# Mutating a minibinder against a Ferrimonas DUF4440 domain-containing protein

Target sequence: MFRFLMIGLLFAPWAHAMEVVDPNTEINPIYDLFVQAYQQLDAAPLSQRYGVKACMMGVSERDGFFEGPEQIRTAYQRWFDKIRAKEGSIDIRFRVVNRNVSDETVTDAGFYLIRYSPAESSQQAPSEFAGKFIMTFRQDDQGEWQIEVDSASRVKAELFHQATAKQGLYFAEPFEIMAAQDSHPEP

Starting binder sequence: MTLDDVLEEVKKAEDIEDLKLFLIFIVKVNPNETIELSEENIKKMSKEQLKQNLFRQIPVYWLQNSDGVDGLLDKAQEYIDEVKANQ

Co-folded model of the target and the binder:
Amino acid sequence: MFRFLMIGLLFAPWAHAMEVVDPNTEINPIYDLFVQAYQQLDAAPLSQRYGVKACMMGVSERDGFFEGPEQIRTAYQRWFDKIRAKEGSIDIRFRVVNRNVSDETVTDAGFYLIRYSPAESSQQAPSEFAGKFIMTFRQDDQGEWQIEVDSASRVKAELFHQATAKQGLYFAEPFEIMAAQDSHPEP
Amino acid sequence: MTLDDVLEEVKKAEDIEDLKLFLIFIVKVNPNETIELSEENIKKMSKEQLKQNLFRQIPVYWLQNSDGVDGLLDKAQEYIDEVKANQ
């Protein structure tokens, strides 16, 4: 009788979980900020999403770590300014393959794909490259999710393409193969 | 030396074996492999294919290196010379 009451109530521990903040709806939009920053070559809005104690691993062999939103903004903006000076563009796509959720942290692992497009006047084809990343997010005192750790390294682009979608995780399409479509028979 | 300077040197290059070794070198130092960028496949490429691939890969090196392309041609030449000395 008491066991039936416990089962019959179902305490709905999963009902409490259903009222829980959905980390997917709160974390996934952060990836859109990366996409927008790349498209706009503007690091300011993106850097504001890094926590005060955030640490980003530098990609270049000569880079160490970038600490806090201002160093991270400066590193990204220097890179974007380099691309802007060539009148080029970059785009980024993400595929999250694992999301580990804790009380106050979320850790994502995934792949990114970047396309660099030289200036249209150069008539040079786009280039693509990929990496893998681990990002940790933490809620600040206001409940806003901030990037706390940002680590990435280069991988073969096949790893991005071979990643499979998981329900609720951020999963972007690759870039269109435009070089062949935009290149009619011409010199 | 700028990115454009390096790409112009690639455009002017005529030695197919040097172009093959340069592309192999770029793939090694900036691993951005597609299925077609294996050493075996690079060795089968035409001069035009080699130049097209170098035009795609050198900008990736430039993007990923805080020094841009500084010293890239010198390092590539060292690799080419080393490989040829061992043949």

Every structure and binding effect described here is a computational prediction, not a measurement.

## Asparagine 32 to leucine, tryptophan 62 to aspartate, asparagine 65 to tyrosine

Q: Binder Asn32 touches target Phe129. Trp62 rests against target Lys82, Lys86 and Tyr116 and, like Asn65, makes a backbone hydrogen bond with Lys82. How do these mutations change binding?

A: They sharply erode predicted binding, and the starting sequence remains the working design. No reliable pose emerges. Replacing a broad aromatic ring with a small charge may remove important packing.

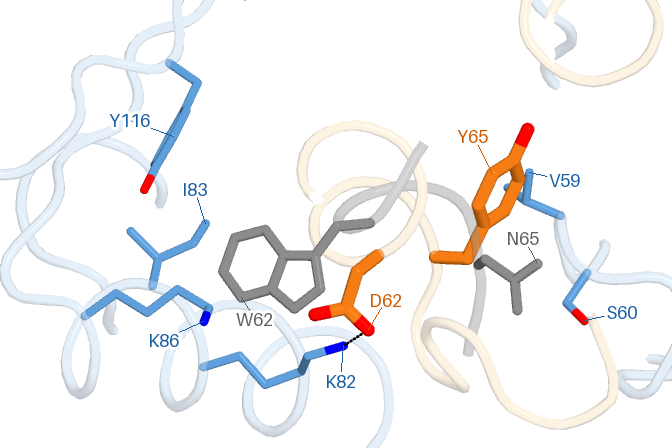
Tryptophan 62 to aspartate and asparagine 65 to tyrosine (old gray, new orange) beside target Lys82, Lys86 and Tyr116 (blue). Here and below, any dashes link polar atoms that lie close in one sampled model; the text follows the consensus of the predictions, so the two can differ.

## Glutamate 33 to histidine, tryptophan 62 to methionine

Q: Binder Glu33 forms a salt bridge with target Lys156, while Trp62 lies against target Lys82, Lys86 and Tyr116. Does replacing both weaken the interaction?

A: Yes, the predicted interaction weakens greatly, leaving the binder's placement uncertain. Histidine probably forfeits the charge pair, and methionine lacks tryptophan's flat face.

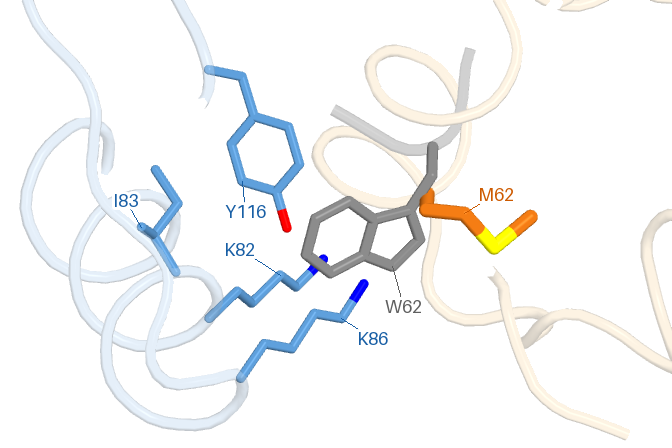
Tryptophan 62 to methionine beside target Lys82, Lys86 and Tyr116.

## Aspartate 4 to glutamine, asparagine 30 to phenylalanine, leucine 63 to alanine

Q: Binder Asp4 pairs with target Lys86, Asn30 hydrogen-bonds to target Arg154, and Leu63 nestles against target Trp79, Ile83 and Tyr116. How does affinity change?

A: Predicted affinity falls steeply, with no dependable pose. Alanine may leave that hydrophobic patch uncovered, though the other mutations could contribute.

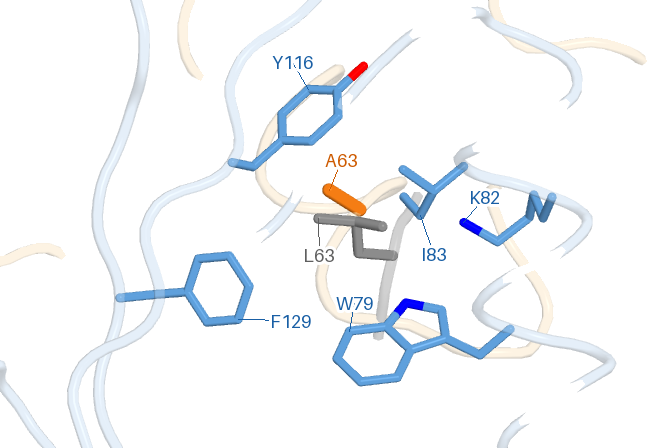
Leucine 63 to alanine beside target Trp79, Ile83 and Tyr116.

## Phenylalanine 55 to glutamine, arginine 56 to histidine

Q: Binder Phe55 touches target Gln124. Arg56 touches target Ala125 and shares a backbone hydrogen bond with Ser127. Does this variant hold on more tightly?

A: Seemingly not; its modelled grip loosens and its position becomes uncertain. Packing along this target loop may suffer.

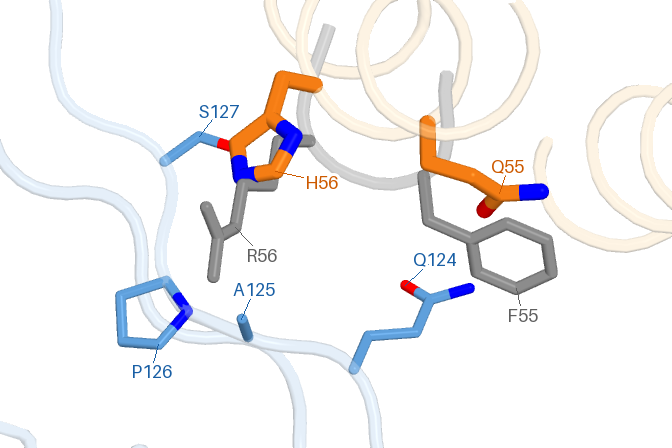
Phenylalanine 55 to glutamine and arginine 56 to histidine beside target Gln124 through Ser127.

## Aspartate 4, proline 31 and arginine 56 to glutamate

Q: Binder Asp4 pairs with target Lys86, Pro31 grazes target Arg154 and Val155, and Arg56 meets target Ala125 and Ser127. Is this trio positive, negative or null for affinity?

A: Positive, by prediction, and it becomes the working design. Glu4 keeps the salt bridge and adds packing, Glu56 preserves both contacts, and Glu31 settles against target Arg154, plausibly helped by opposite charges. Binder Asn30 loses its hydrogen bond and Glu33 its packing.

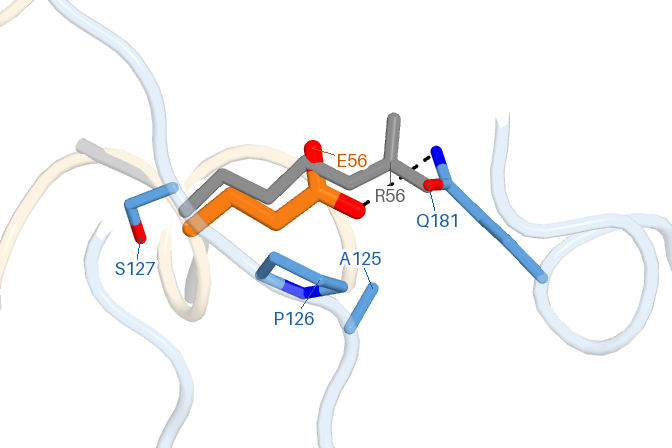
Arginine 56 to glutamate beside target Ala125, Pro126 and Ser127.

## Asparagine 30 to glutamine, glutamate 31 to lysine, glutamate 56 to aspartate

Q: Binder Asn30 brushes target Arg154, Glu31 leans on it, and Glu56 meets target Ala125 and Ser127. Do these mutations strengthen binding or erode it?

A: They erode predicted binding. Gln30 and Lys31 only skim target Arg154, which may repel lysine. The shorter Asp56 keeps the backbone bond, but packing against target Ala125 and Gln124 disappears.

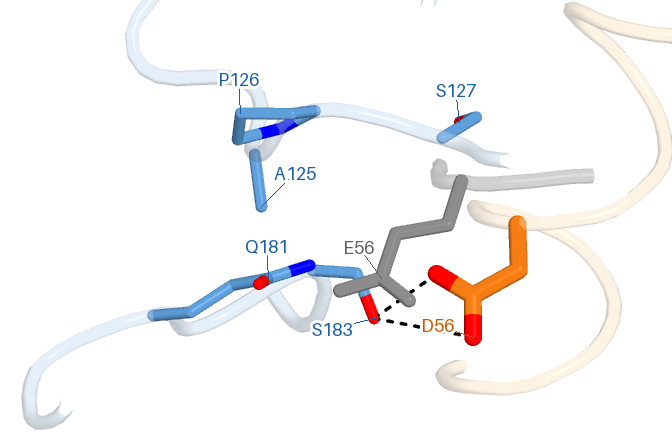
Glutamate 56 to aspartate beside target Ala125 and Ser127.

## Leucine 7 to alanine, proline 59 to leucine

Q: Binder Leu7 grazes target Gln124, and Pro59, in the fourth helix, sits against target Tyr116. Does mutating them weaken the interaction?

A: Yes, severely in the prediction, which yields no trustworthy pose. Leucine may be too bulky for proline's place.

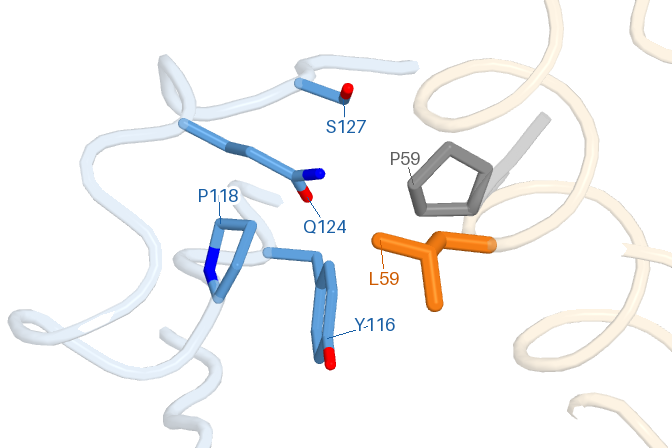
Proline 59 to leucine beside target Tyr116 and Pro118.

## Glutamate 4 to lysine, phenylalanine 55 to leucine, aspartate 67 to tyrosine

Q: Binder Glu4 and Asp67 form salt bridges with target Lys86 and Arg62, respectively, and Phe55 touches target Gln124. What happens to affinity?

A: It is expected to drop sharply, and the pose is unresolved. Removing two acids that face positive target residues is a plausible cause.

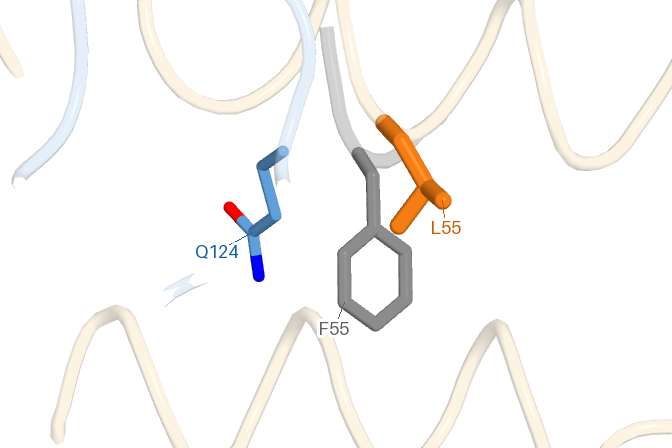
Phenylalanine 55 to leucine beside target Gln124.

## Glutamate 56 to serine, tryptophan 62 to isoleucine

Q: Binder Glu56 contacts target Ala125 and Ser127, while Trp62 spans target Lys82, Lys86 and Tyr116. Does this variant grip more tightly?

A: Seemingly not; its computed grip is far looser, without a credible pose. Hydrophobicity alone may not replace tryptophan's reach, although serine could also cost packing.

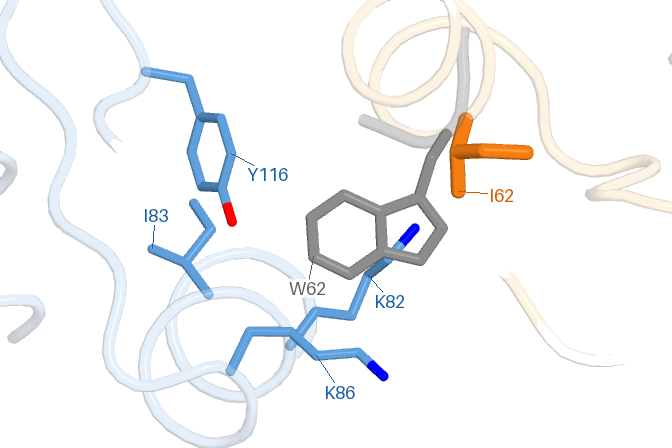
Tryptophan 62 to isoleucine, overlaid on the working design's pose, beside target Lys82, Lys86 and Tyr116.

## Tryptophan 62 to glutamine, serine 66 to threonine

Q: Binder Trp62 covers target Lys82, Lys86 and Tyr116, and Ser66 lightly touches target Ser60 and Arg62. How does this pair rate for affinity?

A: Strongly negative, as modelled, with no settled placement. Polar glutamine probably cannot reproduce the ring's packing.

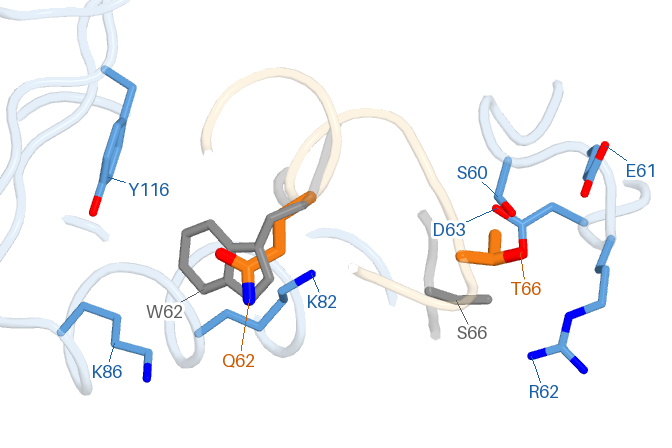
Tryptophan 62 to glutamine and serine 66 to threonine, overlaid on the working design's pose, beside target Ser60, Lys82 and Tyr116.

## Glutamate 4 to aspartate, glutamate 56 to arginine

Q: Binder Glu4 pairs with target Lys86, and Glu56 meets target Ala125 and Ser127. How does restoring the original residues change binding?

A: It boosts predicted binding, giving a new working design. Asp4 retains the salt bridge. Arg56 keeps both contacts and adds a hydrogen bond to target Ser183, while Ser66 regains one to target Ser60; these bonds may explain the gain. Only Glu31 now differs from the start, which isolates its benefit.

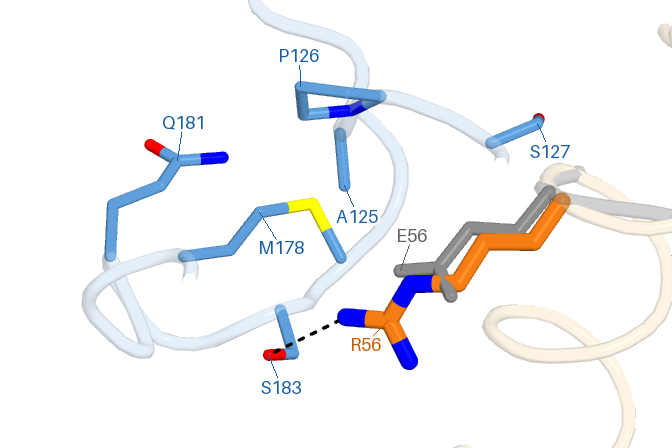
Glutamate 56 to arginine beside target Ala125, Ser127 and Ser183.

## Arginine 56 to leucine, valine 60 to glutamine, leucine 63 to methionine

Q: Binder Arg56 reaches target Ala125, Ser127 and Ser183, Val60 touches target Phe129, and Leu63 meets target Trp79, Ile83 and Tyr116. Does the interaction weaken?

A: Yes, it is predicted to weaken greatly, and no clear pose results. Glutamine may suit the aromatic surface poorly, and leucine cannot form arginine's side-chain hydrogen bond.

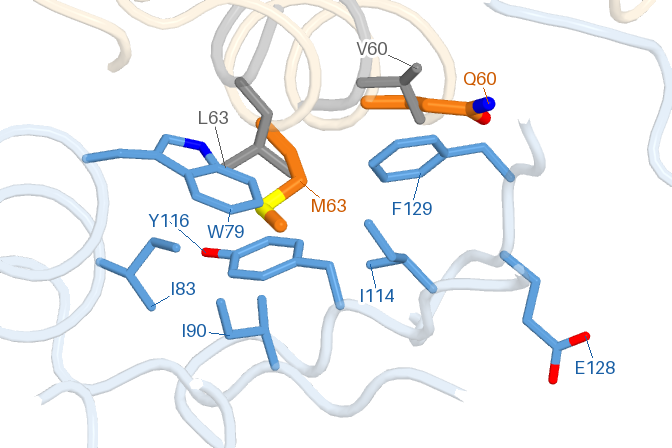
Valine 60 to glutamine and leucine 63 to methionine beside target Trp79, Tyr116 and Phe129.

## Lysine 11 to alanine, aspartate 67 to glutamate

Q: Binder Lys11 touches target Pro187, and Asp67 pairs with target Arg62. How do these mutations change affinity?

A: Predicted affinity stays about the same, so neither is kept. Ala11 has no stable contact and Glu67 merely brushes target Arg62, suggesting that the lost contacts contribute little.

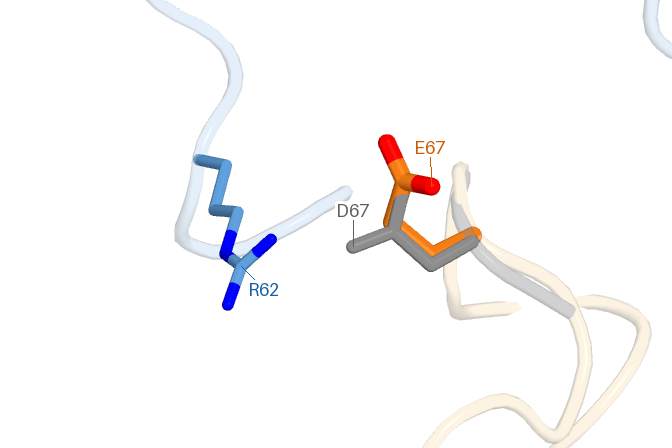
Aspartate 67 to glutamate beside target Arg62.

## Glutamate 31 to isoleucine, isoleucine 35 to methionine

Q: In a binder loop, Glu31 leans on target Arg154 and Ile35 grazes target Glu158. Does this variant hold on more tightly?

A: Seemingly yes, by prediction, and it becomes the working design. Ile31 lies against target Arg154, Val155 and Lys156, and binder Glu33 recovers its salt bridge. Met35 makes no lasting contact. Isoleucine plausibly suits valine and the hydrocarbon stems of the basic residues, though neither mutation is tested alone.

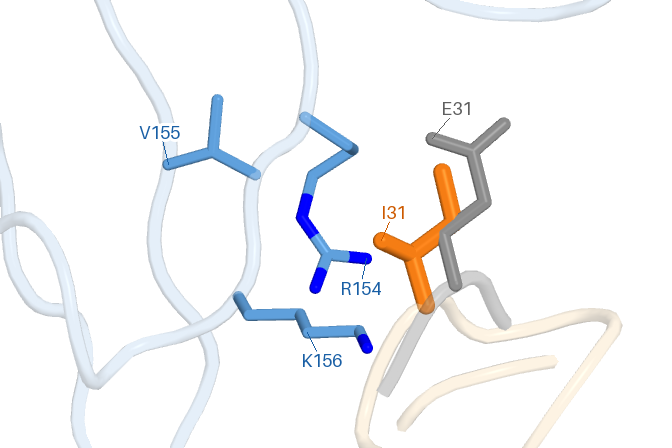
Glutamate 31 to isoleucine beside target Arg154, Val155 and Lys156.

## Phenylalanine 55 to threonine, tryptophan 62 to tyrosine

Q: Binder Phe55 touches target Gln124, and Trp62 spans target Lys82, Lys86 and Tyr116. Is this pair positive, negative or null for affinity?

A: Strongly negative, as computed. Thr55 only skims its partner, and Tyr62 retains just target Lys82. Binder Leu63 loses packing against target Trp79, and Ser66 its backbone bond with target Ser60. The smaller side chains may seat the helix less well.

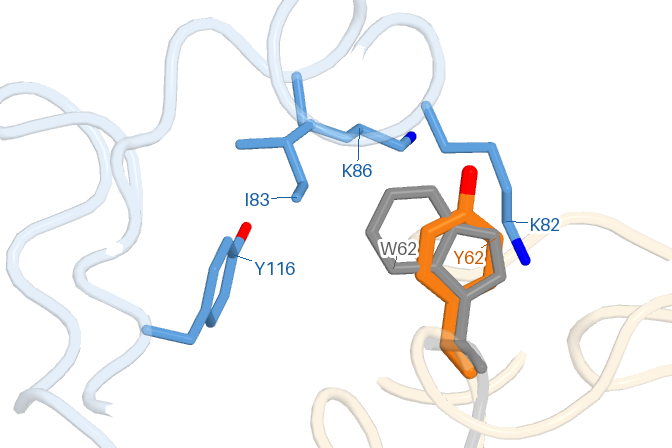
Tryptophan 62 to tyrosine beside target Lys82, Lys86 and Tyr116.

## What the predictions favor

The best design carries proline 31 to isoleucine and isoleucine 35 to methionine, and is predicted to bind far better than the start.

Final binder sequence: MTLDDVLEEVKKAEDIEDLKLFLIFIVKVNINETMELSEENIKKMSKEQLKQNLFRQIPVYWLQNSDGVDGLLDKAQEYIDEVKANQ

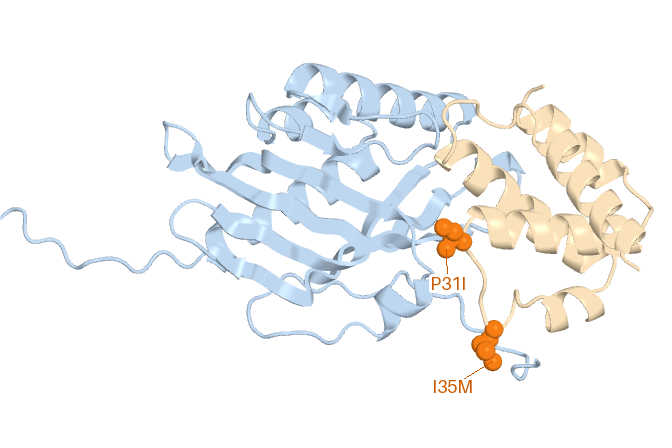
The final complex, with the target pale blue, the binder pale orange and the mutated side chains as orange spheres.

The binder's fourth helix carries the modelled interface. The predictions favor tryptophan at 62 across target Lys82, Lys86 and Tyr116, compact Pro59 against target Tyr116, and hydrophobic Val60 and Leu63 on the target patch containing Phe129 and Trp79. Aromatic Phe55 and long Arg56 line target Gln124 through Ser127. At the edges, the favored design places nonpolar Ile31 along target Arg154 through Lys156, and acids at 4 and 33 opposite target lysines.

The predictions argue against shrinking binder residues 55, 62 or 63, enlarging 59, making 60 polar, or putting lysine at 4 or 31. Each caution comes from combined mutations, and the most consistent concerns Trp62: every variant replacing it is predicted to bind far worse.